# Residue replacements in an antibody Fv against a GNAT family acetyltransferase

The starting design is an antibody Fv modelled against several strands and loops of a GNAT family acetyltransferase from Eubacteriales. All structures and binding effects described here come from computation, not measurement.

Target sequence: MTERQKNLIEKNLKAFVHNFGSIRIEKEDYGRGFYVFWPAESDSYIQYCYSIEYLDGWLYGCVQGKLRMKFTEKRECELYG

Starting design: VH: QVQLQQSDAELVKPGASVKISCKASGYTNTDLNIHWVKQKPEQGLEWIGYIKAKNGEIKYNEKFKGKATLTADKSSSTAYMQLNSLTSEDSAVYFCKMSPAGYWGQGTTLTVSS VL: DIVMTQSQKFMSTSLGNRVSVTCKASQNVDDDLAWFQQKPGQSPKTLIYSASNRYSGVPDRFTGSGSGTDFTLTINNVQSEDLAEYFCQQSYDDNDTFGGGTKLEIK

Co-folded model of the target and the binder:
Amino acid sequence: MTERQKNLIEKNLKAFVHNFGSIRIEKEDYGRGFYVFWPAESDSYIQYCYSIEYLDGWLYGCVQGKLRMKFTEKRECELYG
Amino acid sequence: QVQLQQSDAELVKPGASVKISCKASGYTNTDLNIHWVKQKPEQGLEWIGYIKAKNGEIKYNEKFKGKATLTADKSSSTAYMQLNSLTSEDSAVYFCKMSPAGYWGQGTTLTVSS
Amino acid sequence: DIVMTQSQKFMSTSLGNRVSVTCKASQNVDDDLAWFQQKPGQSPKTLIYSASNRYSGVPDRFTGSGSGTDFTLTINNVQSEDLAEYFCQQSYDDNDTFGGGTKLEIK
Repeated sequence: MTERQKNLIEKNLKAFVHNFGSIRIEKEDYGRGFYVFWPAESDSYIQYCYSIEYLDGWLYGCVQGKLRMKFTEKRECELYG
Repeated sequence: QVQLQQSDAELVKPGASVKISCKASGYTNTDLNIHWVKQKPEQGLEWIGYIKAKNGEIKYNEKFKGKATLTADKSSSTAYMQLNSLTSEDSAVYFCKMSPAGYWGQGTTLTVSS
Repeated sequence: DIVMTQSQKFMSTSLGNRVSVTCKASQNVDDDLAWFQQKPGQSPKTLIYSASNRYSGVPDRFTGSGSGTDFTLTINNVQSEDLAEYFCQQSYDDNDTFGGGTKLEIK
């Protein structure tokens, strides 16, 4: 992973680790993709990302999905209760 | 646990061909991405090539083009390497290695006797 | 081809010491560098990926550092089970290449 690629994902990677714990990302041999292992010690990857931009978006999307679940659950409790 | 099980040691005559297998187990993904590596005792490790079973993509070290042929069978999670026109220089231990995750097979010893 | 050079073929150390195994690439390989341990009579074991990241189950006393062309595997508090040969490998281009290896002896 180049320095530019590391910088591109830095914010979303930090946010992911904060919300989900440690992650392992391995570059695809003879390709432009990345394999995501979670938790970091996993024997099998959970996601293949075909580009650094897709990986960045995937990390972002995971965090946003979690935040949406918290917001939805909180709002539902207030509305019903 | 992920395991790579290679076929048994081979003793063959010069000029023959051999086919070494590497079977992956314990892996939940269907992608079989396998590197092949040659090791001789005093000559270290040499990369032979790489196969992505999912799309059939193969890369060879130029030194091994014509010597090695890589294939894979996704249904059995098995990669194969065929070595042709064997000489004593082909006597070595051959390893398969999974990518990603970096698991190694146990090695297959090939002895080409004159 | 990218040539990977491990200038020290043999190293000897004592239990508890710190040892550094070096690897130099003939051109930039970014952080596309792995370290392997091979104990006598065994298959290699991957220790480090992406120059500095340990795989699960690899003791904390193993650390990888460097980027570009100069890389180091450092073993702190050397243990008897660290008797092995250590190899670097680049996966930057279409033709992976290995360093020549460094054999570590423990006295």

Numbering runs sequentially along each chain, not by an antibody scheme. Heavy-chain CDR-H1 lies against target Ser44 and Tyr45, while CDR-H3 covers the target's strand residues Glu26, Tyr35 and Phe37. Both chains surround the target loop bearing Asp29 and Tyr30, and light-chain CDR-L1 reaches the target's N-terminus. Each trial alters the best design so far, called the incumbent, and is compared with it.

## Heavy-chain Asn29 to Met

Replacing heavy-chain Asn29 with Met in CDR-H1 reduces predicted binding. The asparagine rests against target Tyr45 and hydrogen-bonds to its backbone. Methionine lacks the amide, which may matter, but the variant cannot be placed reliably enough to read its contacts.

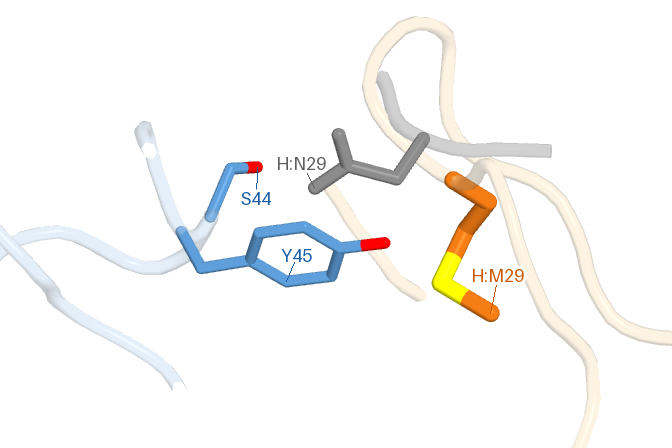
Heavy-chain Asn29 to Met near target Ser44 and Tyr45, with the old side chain gray, the new one orange and target residues blue. Each close-up shows one of several predicted models, with close polar atoms joined by dashes; the text follows the consensus of the predictions, so the two can differ.

## Light-chain Asp30 to Gly

Predicted affinity falls when light-chain Asp30, in CDR-L1, becomes Gly. The aspartate lies against target Thr2. Glycine removes the side chain and may loosen the loop, although no dependable pose emerges to support that explanation.

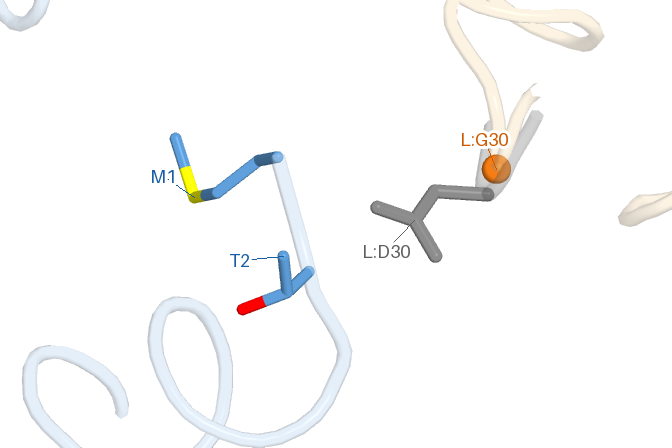
Light-chain Asp30 to Gly beside target Met1 and Thr2.

## Heavy-chain Ala101 to Gly

Heavy-chain Ala101 to Gly, in CDR-H3, is a predicted gain, and the variant becomes the incumbent. Alanine touches target Phe37 and hydrogen-bonds through its backbone to target Glu26. Glycine keeps the bond and gives up the Phe37 contact. A lost contact does not itself explain a gain; perhaps the loop settles more easily without the methyl group.

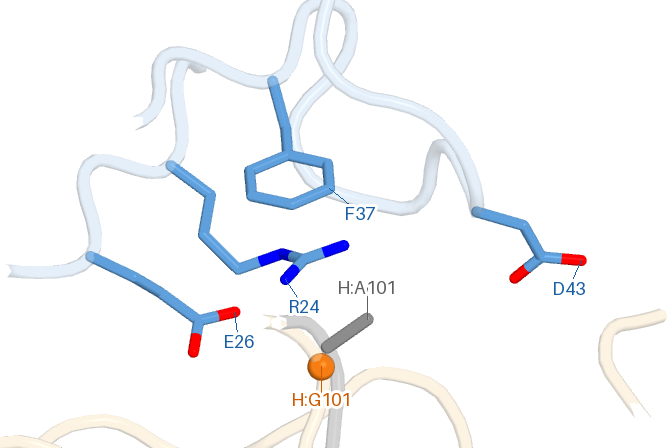
Heavy-chain Ala101 to Gly among target Arg24, Glu26, Phe37 and Asp43.

## Light-chain Asp96 to Gly

In CDR-L3, light-chain Asp96 to Gly is predicted to be harmful. A hydrogen bond to target Tyr30 gives way to a glancing contact. Light-chain Gln89 and Ser91 gain bonds to the same target loop, but heavy-chain His35 loses its bond to target Asp29, and heavy-chain Asn29 its bond to target Tyr45. The rearrangement apparently costs more than it returns.

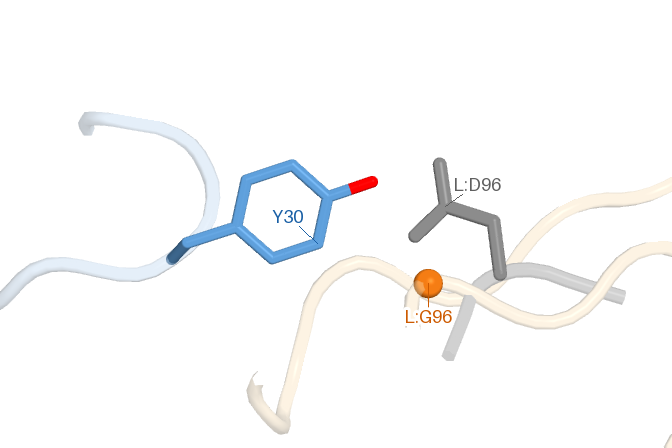
Light-chain Asp96 to Gly next to target Tyr30.

## Heavy-chain Asn29 to Phe

Computed binding goes down sharply with heavy-chain Asn29 to Phe. The small amide that bonds to the backbone of target Tyr45 becomes a bulky ring, and the complex has no trustworthy pose. As with methionine, a larger nonpolar residue seems a poor substitute.

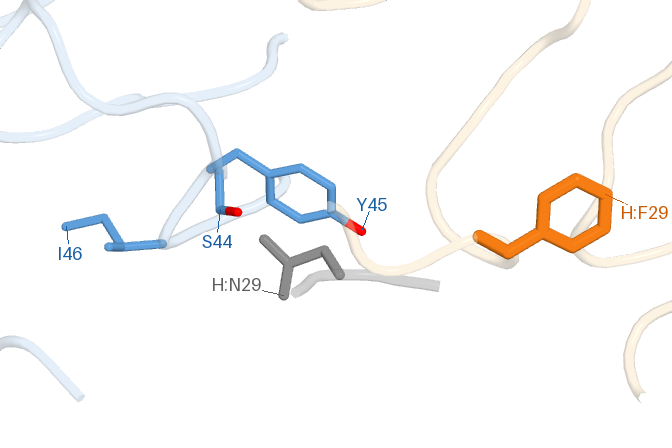
Heavy-chain Asn29 to Phe, overlaid on the earlier design's pose, with target Ser44, Tyr45 and Ile46.

## Heavy-chain Asn33 to Leu

Heavy-chain Asn33 to Leu, in CDR-H1, brings a predicted loss. Asparagine hydrogen-bonds to target Tyr35, whereas leucine leans on target Tyr30. Heavy-chain Trp47 loses its own contact with that ring, and the salt bridge from heavy-chain Lys52 to target Glu28 disappears. The new nonpolar contact probably cannot repay these losses.

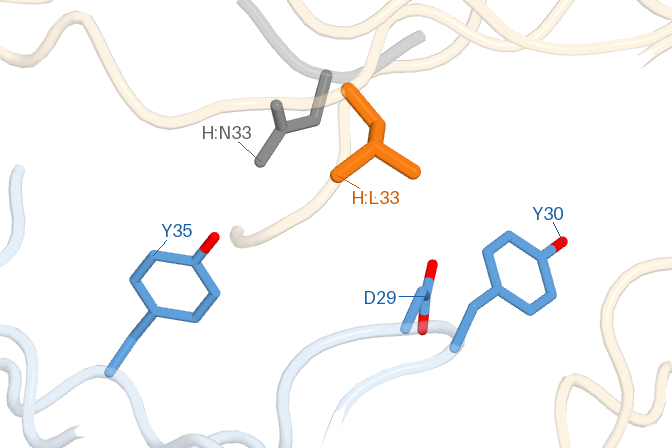
Heavy-chain Asn33 to Leu with target Asp29, Tyr30 and Tyr35.

## Light-chain Tyr55 to Ser

Changing light-chain Tyr55 to Ser in CDR-L2 lowers predicted affinity. Tyrosine lies across target Arg24 and Glu26 and hydrogen-bonds to the glutamate. Serine also has a hydroxyl but makes no lasting target contact, presumably because it is too short to reach.

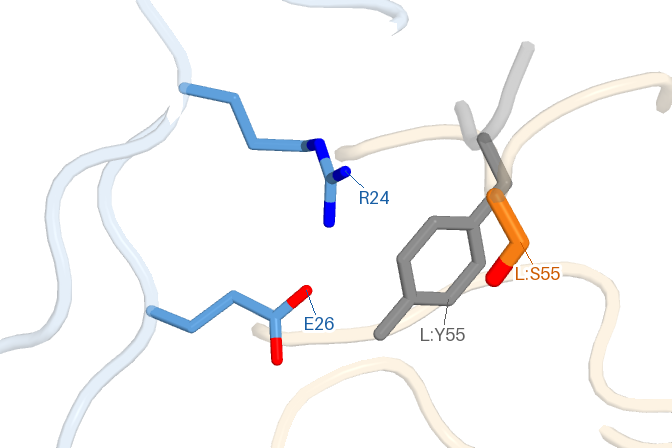
Light-chain Tyr55 to Ser near target Arg24 and Glu26.

## Heavy-chain Gly101 to Lys

Heavy-chain Gly101 to Lys causes a large predicted loss. Glycine bonds to target Glu26 through its backbone, while the lysine variant finds no reliable placement. A positive charge might seem suited to the nearby acidic residues, but the order of glycine, then alanine, then lysine suggests that space or backbone freedom matters more.

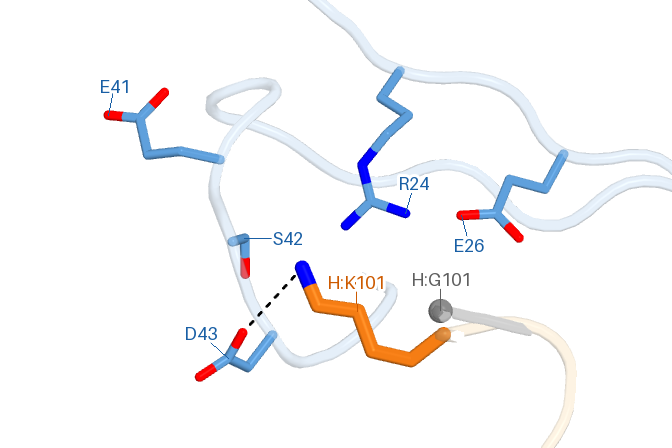
Heavy-chain Gly101 to Lys among target Arg24, Glu26, Glu41, Ser42 and Asp43.

## Heavy-chain Thr28 to Asn

Predicted binding is essentially unchanged by heavy-chain Thr28 to Asn in CDR-H1. Threonine bonds to target Ser44 through both backbone and side chain, and asparagine keeps only the backbone bond. Light-chain Asp32 also loses its packing against target Lys27. The side-chain bond appears dispensable, but with nothing gained, the incumbent keeps threonine.

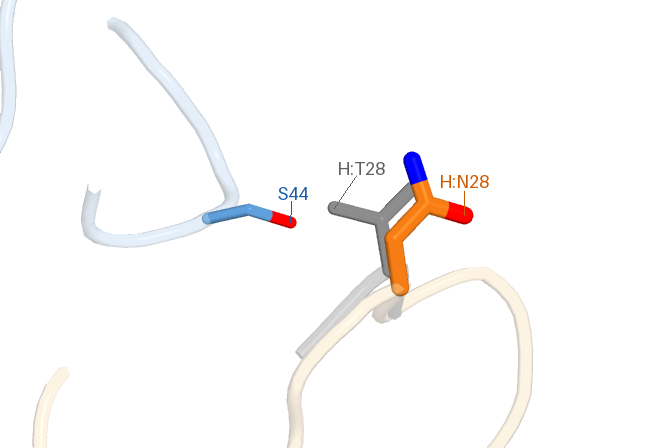
Heavy-chain Thr28 to Asn beside target Ser44.

## Light-chain Tyr55 to Gln

With light-chain Tyr55 to Gln, computed binding goes down. Glutamine only grazes target Arg24 and keeps neither the packing nor the hydrogen bond at target Glu26. Light-chain Ser56 gains a bond to the backbone of target Glu41, as it does in the serine variant. Both results suggest that polarity alone cannot replace the tyrosine's broad ring and reach.

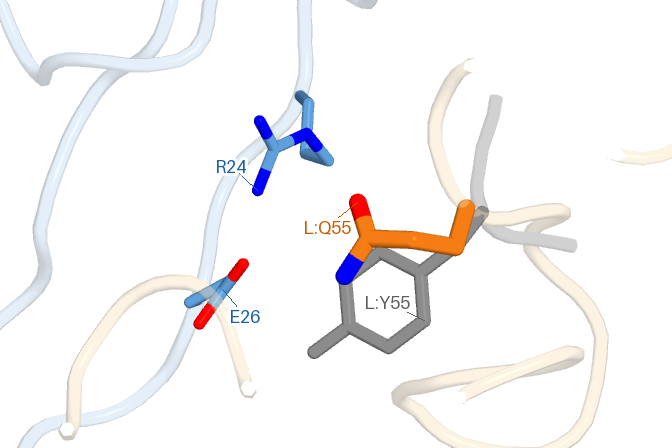
Light-chain Tyr55 to Gln with target Arg24 and Glu26.

## Heavy-chain Tyr50 to Lys

Heavy-chain Tyr50 to Lys, in CDR-H2, is predicted to be harmful. Tyrosine sits against target Asp29 and Tyr30, while lysine hardly meets either and forms no salt bridge with the aspartate. A flat ring probably supports this target loop better than a flexible, charged chain.

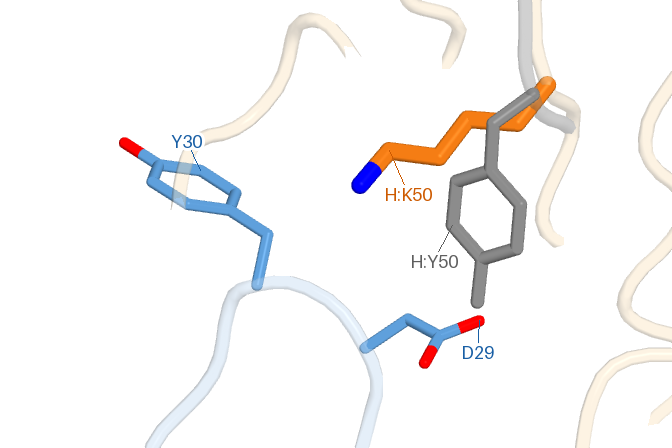
Heavy-chain Tyr50 to Lys beside target Asp29 and Tyr30.

## Light-chain Asp30 to Ser

Predicted binding is reduced by light-chain Asp30 to Ser. In the incumbent, the aspartate only brushes target Thr2, and serine has no persistent contact. So small a difference explains little. The cost may be indirect, since packing is also lost between light-chain Asp32 and target Lys27, and between light-chain Asp94 and target Tyr30.

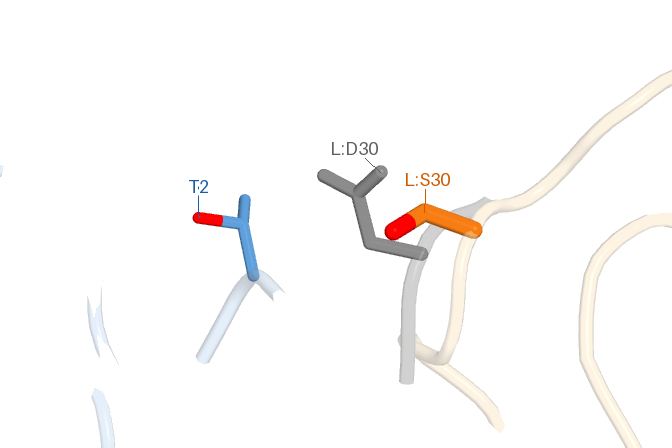
Light-chain Asp30 to Ser near target Thr2.

## Light-chain Asp94 to Val

Predicted affinity rises with light-chain Asp94 to Val in CDR-L3, and this replacement joins heavy-chain Gly101 in the incumbent. Aspartate rests against target Tyr30, yet valine scarcely reaches it. New hydrogen bonds appear elsewhere, from heavy-chain Lys59 to the backbone of target Tyr30 and from light-chain Ser91 to target Asp29.

There are costs too. Light-chain Asp96 loses its bond to target Tyr30, CDR-L2 loses some packing, and heavy-chain Glu57 approaches the like-charged target Glu28. One plausible reading is that removing a charge from the acidic CDR-L3 lets the target's acidic loop seat better overall.

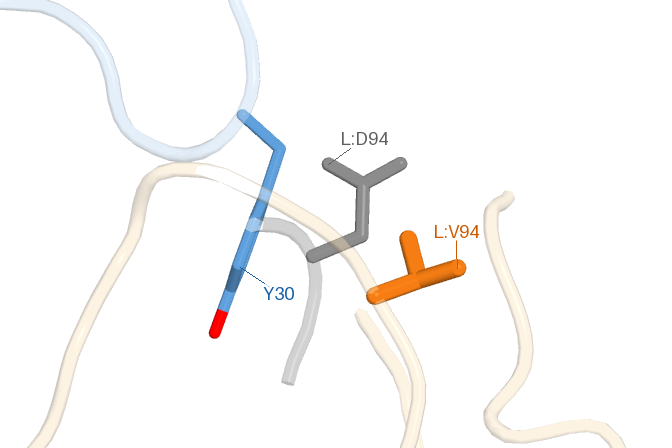
Light-chain Asp94 to Val next to target Tyr30.

## Heavy-chain Pro100 to Gly

Heavy-chain Pro100 to Gly, in CDR-H3, makes predicted affinity fall steeply. Proline fits against target Glu26, Tyr35 and Phe37, all of which glycine merely skims. Heavy-chain Lys97 gains a salt bridge to target Asp29, while heavy-chain His35 loses its bond there. The proline ring likely supplies both loop rigidity and a nonpolar surface for the target's aromatic residues.

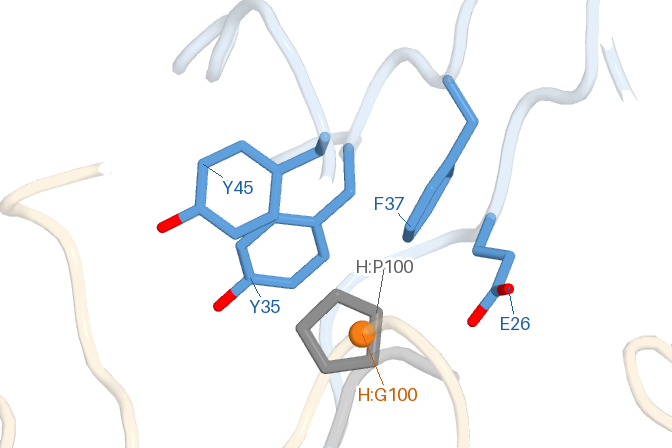
Heavy-chain Pro100 to Gly among target Glu26, Tyr35, Phe37 and Tyr45.

## Heavy-chain Asn29 to Lys

A large predicted loss follows heavy-chain Asn29 to Lys. Lysine keeps both the packing against target Tyr45 and a bond to its backbone, so local contacts do not explain the result. Farther away, the bonds from heavy-chain Lys59 and light-chain Ser91 to target Tyr30 and Asp29 vanish. Methionine, phenylalanine and lysine are all larger than asparagine, so extra bulk here may disturb how the Fv sits.

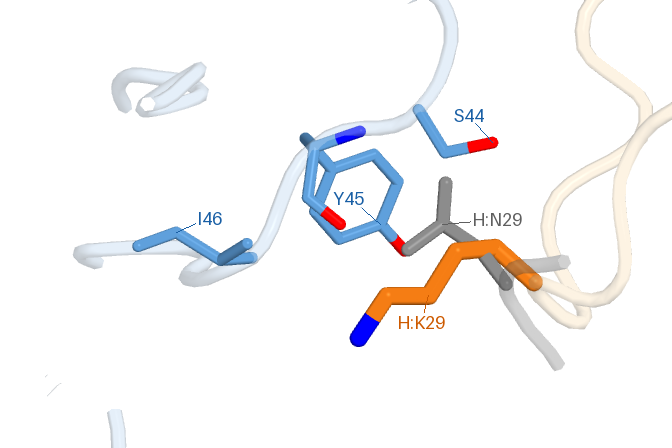
Heavy-chain Asn29 to Lys with target Ser44, Tyr45 and Ile46.

## Light-chain Asp31 to Phe

Light-chain Asp31 to Phe, in CDR-L1, reduces predicted binding. Aspartate touches target Met1 and hydrogen-bonds to its backbone, whereas phenylalanine spreads over target Thr2, Glu3 and Lys6. Light-chain Asp32 takes over the backbone bond, but heavy-chain Lys59 and light-chain Ser91 again lose their bonds to the target. This polar patch seems better suited to a small acidic residue than to a hydrophobic ring.

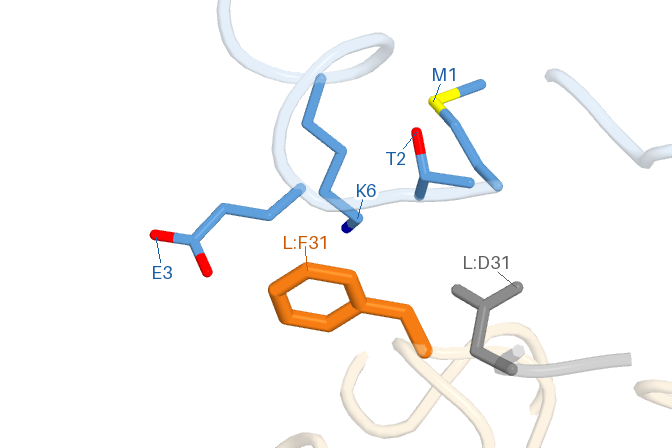
Light-chain Asp31 to Phe near target Met1, Thr2, Glu3 and Lys6.

## Heavy-chain Ala101 to Gly with light-chain Asp94 to Val

The best design overall carries these two replacements. Its predicted binding is greatly improved over the start, although confidence in the modelled interface is only moderate.

Final design: VH: QVQLQQSDAELVKPGASVKISCKASGYTNTDLNIHWVKQKPEQGLEWIGYIKAKNGEIKYNEKFKGKATLTADKSSSTAYMQLNSLTSEDSAVYFCKMSPGGYWGQGTTLTVSS VL: DIVMTQSQKFMSTSLGNRVSVTCKASQNVDDDLAWFQQKPGQSPKTLIYSASNRYSGVPDRFTGSGSGTDFTLTINNVQSEDLAEYFCQQSYDVNDTFGGGTKLEIK

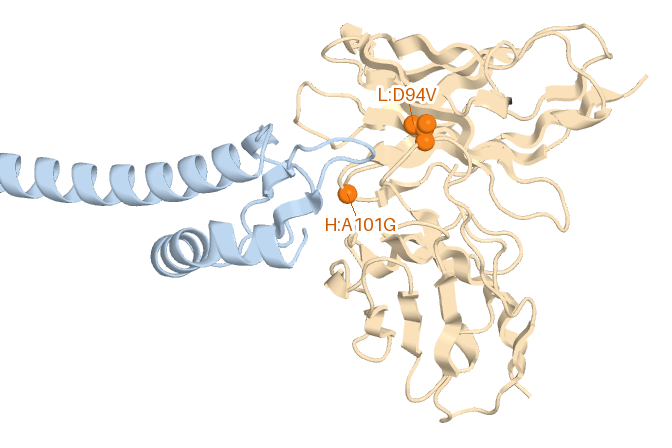
The whole final complex, with the target pale blue, the binder pale orange and side chains that differ from the start as orange spheres.

## What this target wants from a binder

Over the target's strands, the predictions favor a compact CDR-H3, with heavy-chain Pro100 against target Glu26, Tyr35 and Phe37, and heavy-chain Gly101 bonding through its backbone. Beside them, light-chain Tyr55 offers target Glu26 a ring and a hydroxyl, and heavy-chain Asn33 gives target Tyr35 a polar partner.

Around target Asp29 and Tyr30, they favor aromatic heavy-chain Tyr50, uncharged light-chain Val94 and retention of light-chain Asp96. Heavy-chain His35, Lys59 and Ser99 and light-chain Ser91 supply hydrogen bonds there, though no trial tests them directly. At the edges, small polar residues are preferred: heavy-chain Asn29 at target Tyr45, and light-chain Asp30 and Asp31 at the target's N-terminus.

The predictions disfavor bulk at heavy-chain positions 29 and 101, removal of the contacting proline or tyrosine rings, and the exchange of hydrogen-bonding side chains for hydrophobic ones. Although the target site is rich in acidic residues, lysine lowers predicted affinity at every position where it is tried.